Editing a minibinder against a response regulator domain

The target is a response regulatory domain-containing protein from Desulfobacteraceae, and the sequence used here may be just one domain of it.

Target sequence: MCRSFLVVDDSKSMRSAIKRTILRAGFDDLKIFEAKDGKEALCLIESTPIDLIITDYNMPEMDGFEFITILKGKRDYKDIPVLLMTGEINEDKLEKFKNIGVNVHIKKDIKPEEIKPILSFTLNKFE

The site takes in a helical stretch of the target from E113 to T122, the strand residues L83 and V104 to I106, and the surrounding loops. It offers both hydrophobic and charged side chains.

The binder is a 64-residue minibinder with three helices, and it starts without a reliable placement on the target.

Starting binder: MSMYEKILRAFREFYRALRRRGLSREEARARLENLYELAARTGKPEEAELMRKAFERVERERLQ

All structures and effects on binding described here are computed, not measured. Each design is made from the running best and compared with it. Edits are always in the binder, and target residues are identified as such.

1. M3F puts an aromatic ring near the start of helix 1. With the starting binder unplaced, M3 has no contacts to assign. Following the edit, predicted binding is reduced. The variant has no dependable pose either, so there is no structural explanation, and M3 stays.

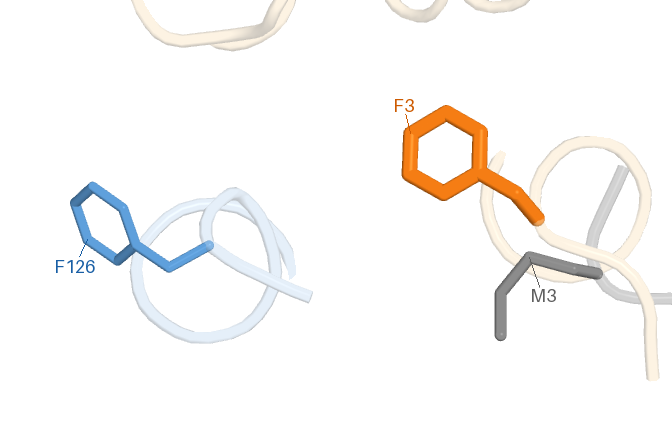
M3F near target F126, with the old side chain in gray, the new one in orange and target residues in blue. The close-ups each come from a single predicted structure, whose polar contacts are dashed; the text goes by what most predictions agree on, which may be fewer bonds.

2. F14I trades a ring in the middle of helix 1 for a smaller, branched side chain, again with no known contacts to start from. The computed change in binding is a decrease. The binder remains unplaced, leaving the cause open, and the edit is dropped.

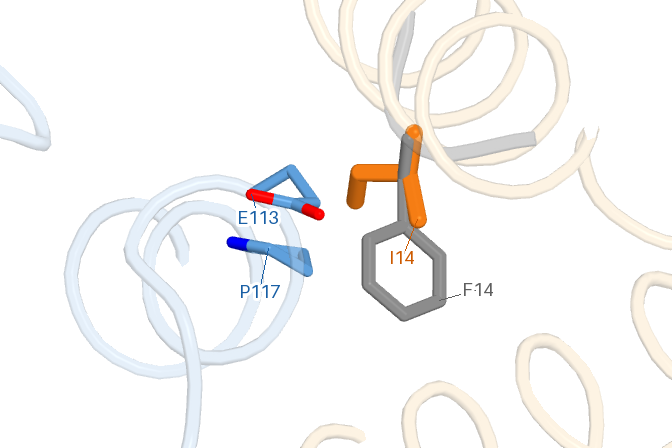
F14I with target E113 and P117, the old binder laid onto the new pose.

3. R21H shortens the side chain at the end of helix 1 and removes most of its positive charge. R21 has no assignable partner at this stage. According to the prediction, the edit makes the binder worse at holding the target. There is still no trustworthy complex to interpret, and R21 is retained.

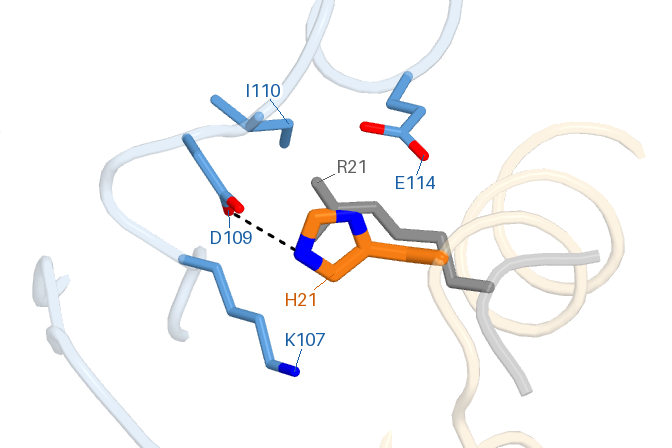
R21H with target K107, D109, I110 and E114.

4. N34R replaces a short amide in helix 2, also without defined contacts, with a long cationic side chain. This edit is predicted to strengthen binding greatly, and it becomes the running best. The binder now takes a definite pose, with R34 against target N103. That contact hardly explains so large a gain. Losing asparagine, which is poorly suited to the middle of a helix, might contribute, but the cause is uncertain.

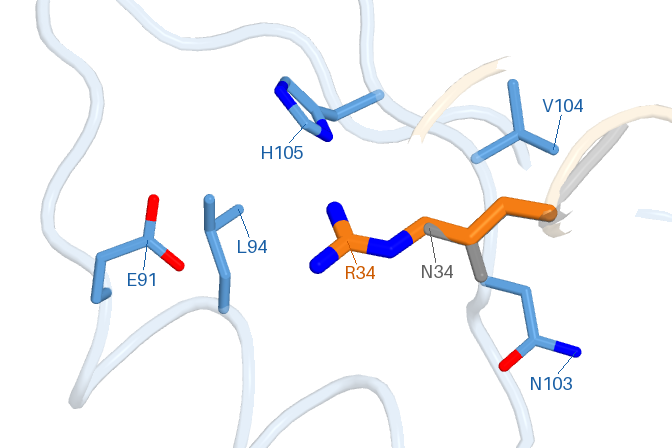
N34R with target E91, L94, N103, V104 and H105.

5. A10E+F14Y adds polar groups at two positions in helix 1. A10 lies against target F121 and F126, and F14 against target P117 and I118. This variant is expected to bind far more weakly, and it is set aside. The defined pose is lost. A charge or a hydroxyl could be costly to bury on such a hydrophobic surface, but the pair does not tell us whether either edit would do harm alone.

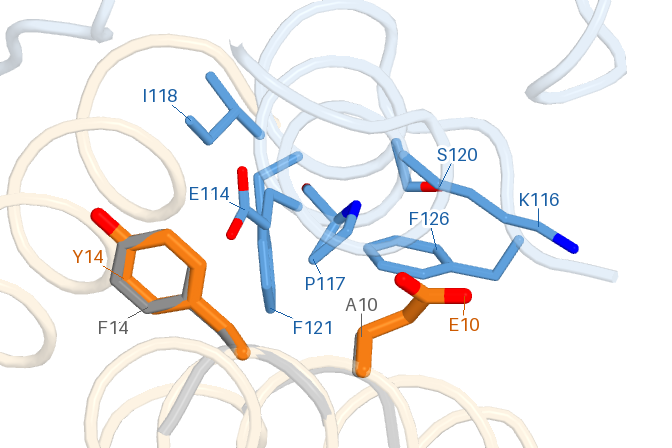
A10E+F14Y with target E114, K116, P117, I118, S120, F121 and F126, the variant laid onto the earlier design's pose.

6. L23Y+R41Q changes the loop after helix 1 and the far end of helix 2. L23 has no lasting contact with the target, while R41 sits near another positive charge, target K72. Modelled binding worsens sharply, and the binder again loses its placement. Removing a repulsion ought to help, so the contacts do not account for this. Tyrosine might disturb the binder's loop, but it is not tested alone. Neither edit is kept.

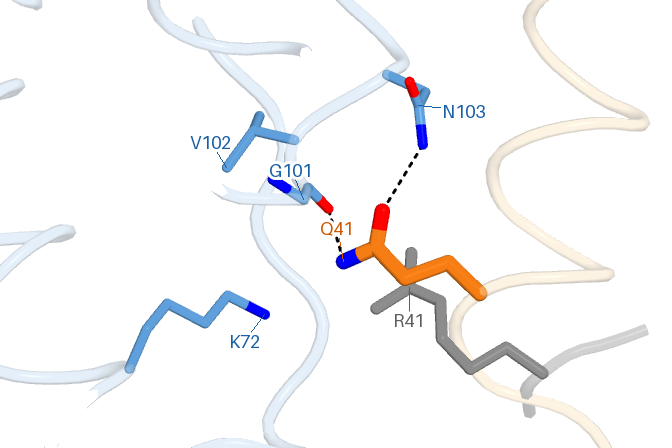
The R41Q edit with target K72, G101, V102 and N103.

7. A40L enlarges a helix 2 residue that does not consistently reach the target. With this edit, predicted binding is enhanced, giving a new running best. L40 does not engage the target either, but nearby binder T42 now rests against target T122. The effect is probably indirect, perhaps through better seating of the end of helix 2.

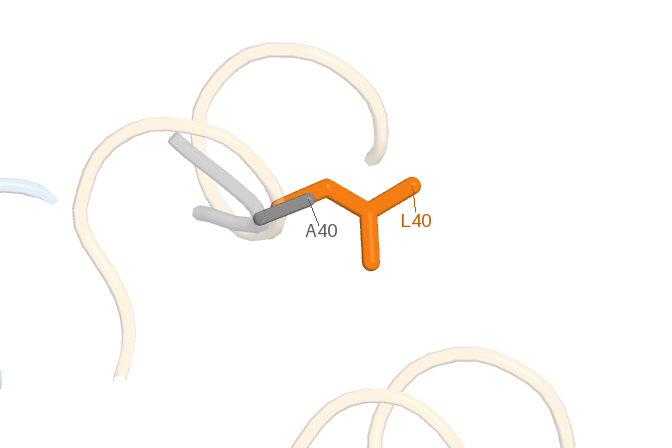
A40L, with no target residue close enough to be drawn.

8. F14I+R41K removes the ring that covers target P117 and I118 and swaps one basic residue for another. R41, still near target K72, hydrogen-bonds to the backbone of target G101. The computed change is a large decrease in binding, and both edits are discarded. No reliable pose survives. Isoleucine also fared poorly in design 2, which makes the lost ring a suspect, although lysine keeps the repulsive charge and may not reproduce arginine's hydrogen bond.

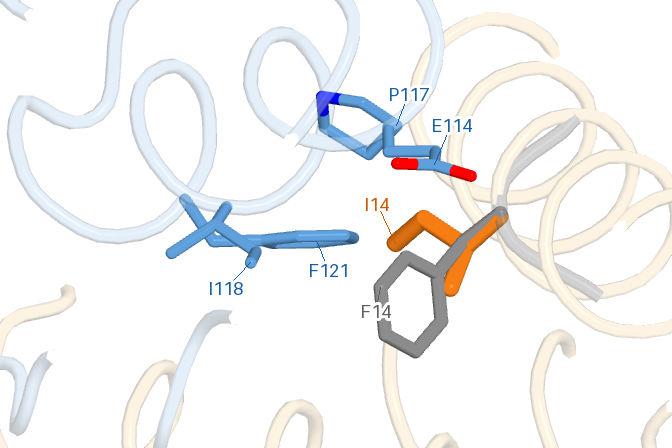
The F14I edit with target E114, P117, I118 and F121, the variant laid onto the earlier design's pose.

9. R20G removes a side chain late in helix 1 that only grazes target E113. The prediction has this binder holding the target less well, so R20 stays. Glycine makes no persistent contact. Even a loose arginine may supply useful attraction to the glutamate, and glycine may also fray the helix.

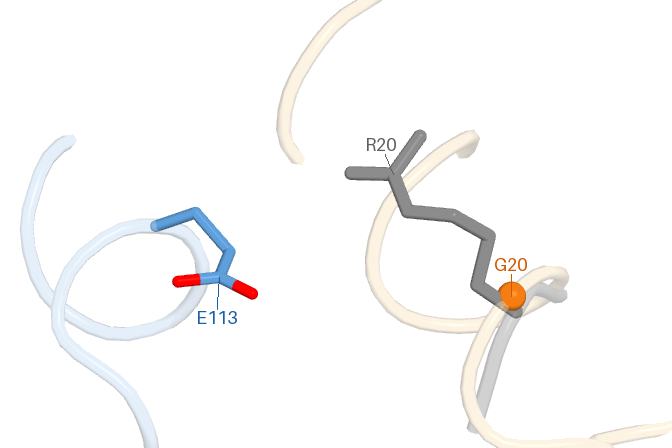
R20G with target E113.

10. F14L+A17V alters neighbouring turns of helix 1. F14 covers target P117 and I118, and A17 fits against target E113 and E114. The pair is predicted to weaken binding severely and is not carried forward. The binder can no longer be placed with confidence. Leucine lacks the ring's broad face, and branched valine could crowd a spot that suits alanine; either or both may be responsible.

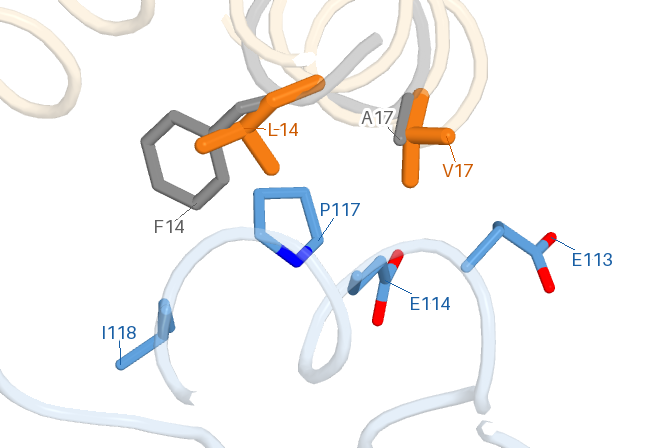
F14L+A17V with target E113, E114, P117 and I118, the variant laid onto the earlier design's pose.

11. F14Y+R34G adds a hydroxyl to the ring over target P117 and I118, and strips away the side chain lying against target N103. This variant is expected to bind better, and it becomes the running best. Y14 keeps both hydrophobic contacts, while G34 just brushes target N103 and V104. The credit cannot be divided. Still, tyrosine can evidently fit at 14, and the pose does not depend on arginine at 34. Since glycine is a poor helix former, helix stability also looks like an incomplete explanation for design 4.

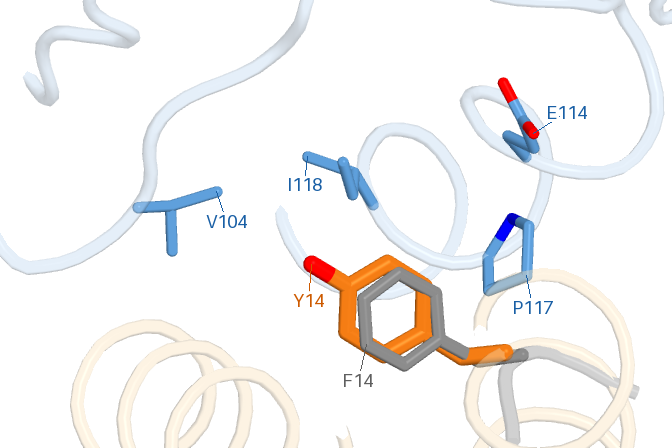
The F14Y edit with target V104, E114, P117 and I118.

12. L38A cuts back the helix 2 leucine that leans on target V104. Modelled binding worsens greatly, and L38 is retained. Alanine scarcely reaches the valine, and binder T42 loses its contacts with target P81 and T122 and its hydrogen bond to the backbone of target F121. A new hydrogen bond from binder E47 to target N124 does not compensate. Bulk at 38 seems to seat this whole end of the helix.

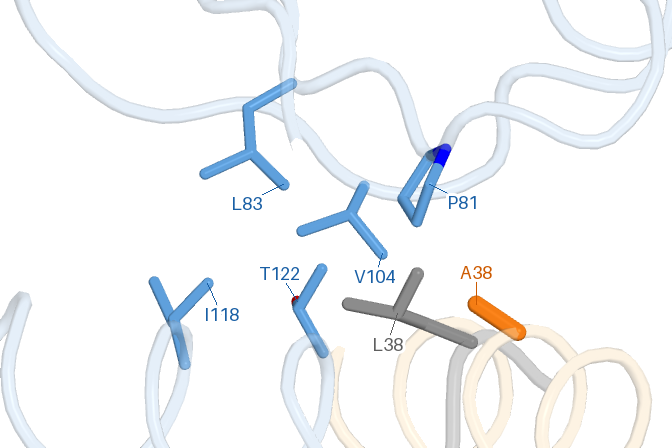
L38A with target P81, L83, V104, I118 and T122.

13. G34Y puts a large ring where glycine lightly touches target N103 and V104. After this edit, predicted binding is much reduced, so glycine stays. Y34 lies against target H105 and hydrogen-bonds to its backbone. Binder Y14 and R31 gain contacts with target E114, as does binder L35 with target P117. However, helix 1 loses the contacts of A10, Y14 and A17 with target F126, I118 and E114, respectively. The rigid ring probably shifts the binder in a way that flexible arginine did not, and the new contacts fail to repay the loss.

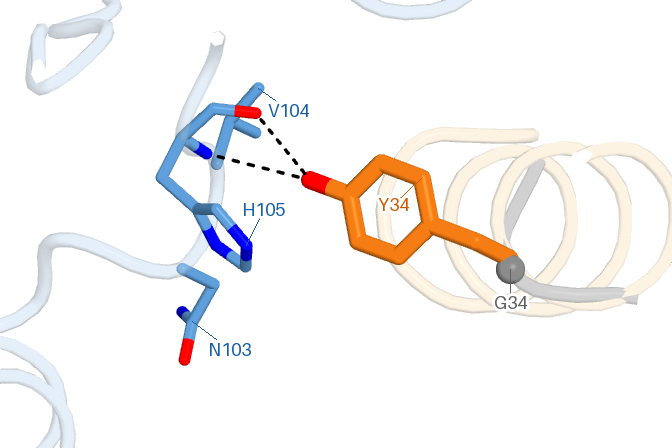
G34Y with target N103, V104 and H105, the old binder laid onto the new pose.

14. R41Q+R62I removes two positive charges. R41 hydrogen-bonds to the backbone of target G101 but sits near target K72, while R62, in helix 3, has no regular target partner. The computed change is an increase in binding, and the pair enters the running best. Q41 hydrogen-bonds to the backbone of target D79 and rests on target P81; I62 remains out of contact. Relief of repulsion with a hydrogen bond preserved is a plausible reason. Neither edit is isolated, though, and R41Q was also part of the poorer design 6.

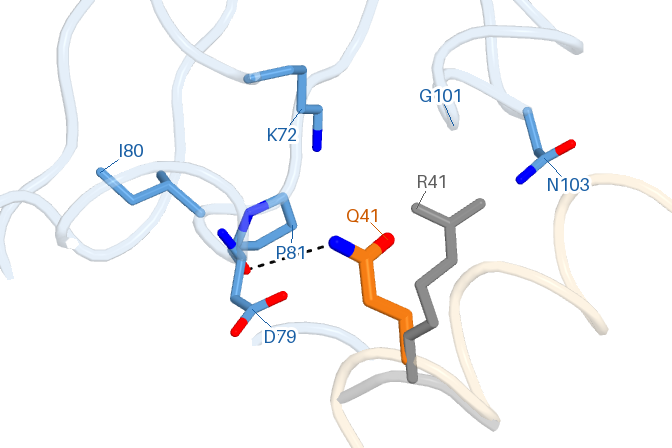
The R41Q edit with target K72, D79, I80, P81, G101 and N103.

15. E37L+G43M introduces hydrophobic side chains in helix 2 and the following loop. E37 lies against target N103, and G43 has no stable target contact. By the prediction, this binder is far worse at holding the target, and it is dropped. L37 still meets target N103, M43 reaches target N124, and binder L38 and T42 gain contacts. Meanwhile, helix 1 residues M3, I7 and Y14 lose target F126, F121 and I118, respectively. As in design 13, gains on helix 2 appear to come at the expense of helix 1.

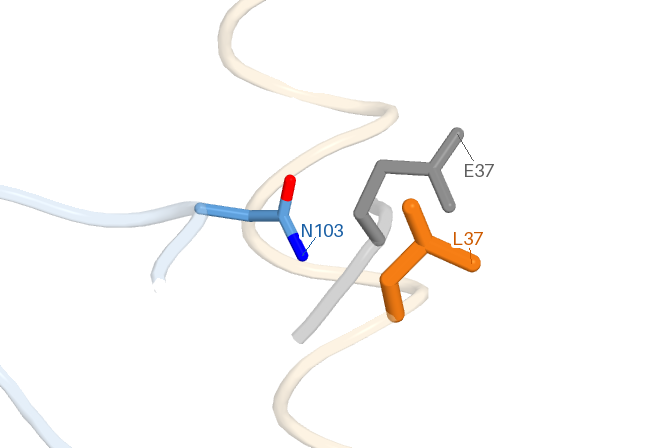
The E37L edit with target N103.

16. G43M now changes that loop glycine, which has no steady partner, on its own. It is predicted to weaken binding, so G43 stays. Methionine finds no lasting contact. Binder R21 gains target K107 and binder E47 hydrogen-bonds to target N124, but the salt bridge from binder R20 to target E113 is lost. The turn may need a backbone shape that glycine adopts easily. The loss is smaller than in design 15, suggesting that E37L added to the damage there.

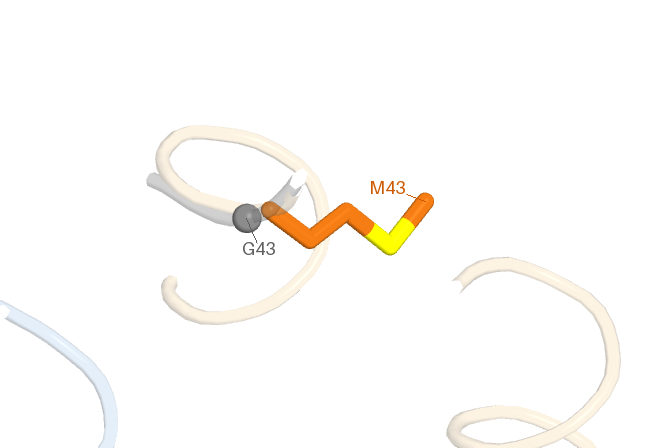
G43M, with no target residue close enough to be drawn.

17. A10E+L38H places polar residues at two hydrophobic contacts: A10 against target F121 and F126, and L38 against target V104. Modelled binding holds about level, and the running best is unchanged. E10 keeps both phenylalanine contacts, reaches target P117 and S120, and forms a salt bridge with target K116. H38 retains target V104 and hydrogen-bonds to target T122, while binder T42 gains a backbone hydrogen bond to target N124. In exchange, binder R21 loses its hydrogen bond to the backbone of target D109, and binder Q41 leaves target P81. Gains and losses may cancel. Both edits of design 5 have now been accommodated in other settings, so that result may reflect their combination or the earlier background.

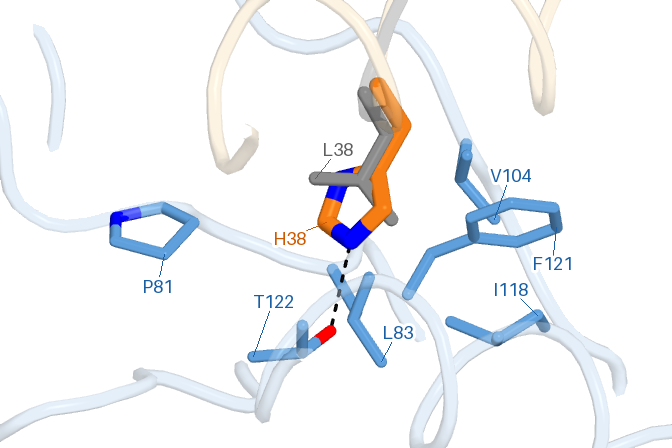
The L38H edit with target P81, L83, V104, I118, F121 and T122.

The best overall is design 14, which differs from the start by F14Y+N34G+A40L+R41Q+R62I. It has a confidently modelled interface and is predicted to bind far better than the starting binder.

Final binder: MSMYEKILRAFREYYRALRRRGLSREEARARLEGLYELALQTGKPEEAELMRKAFERVEREILQ

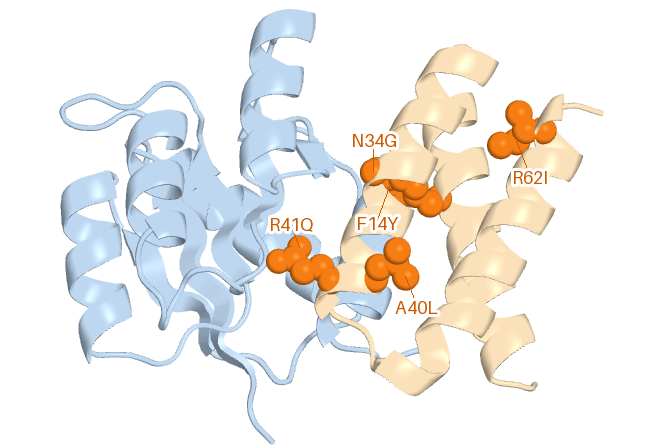
The final complex, with the target in pale blue, the binder in pale orange and the side chains that differ from the start as orange spheres.

The predictions favor a binder that covers the target's hydrophobic patch with two helices. Target F121 is central, surrounded by binder I7, A10, F11, L35, A39 and M51, while binder M3, K6, I7 and A10 cover target F126. Most of these positions were not varied, so their importance is inferred from the structure. Over target P117 and I118, the preference is for an aromatic residue at binder position 14; every design with isoleucine or leucine there fared worse. Position 38 appears to need bulk against target V104, from leucine or possibly histidine, with T42 seated on target P81 and T122.

At the rim, the predictions favor binder arginines at 20 and 21 facing target E113, D109 and E114, and the best design has binder R31 hydrogen-bonded to target H105. Near target K72, neutral glutamine at binder position 41 looks suitable, though the evidence comes from a paired edit. Leucine at 40 and glycine at 43 seem to help indirectly, and alanine is the cautious choice at 17. The predictions argue against tyrosine at 34, alanine at 38, glycine at 20 and methionine at 43, and more generally against new contacts on helix 2 that loosen helix 1 from the hydrophobic patch.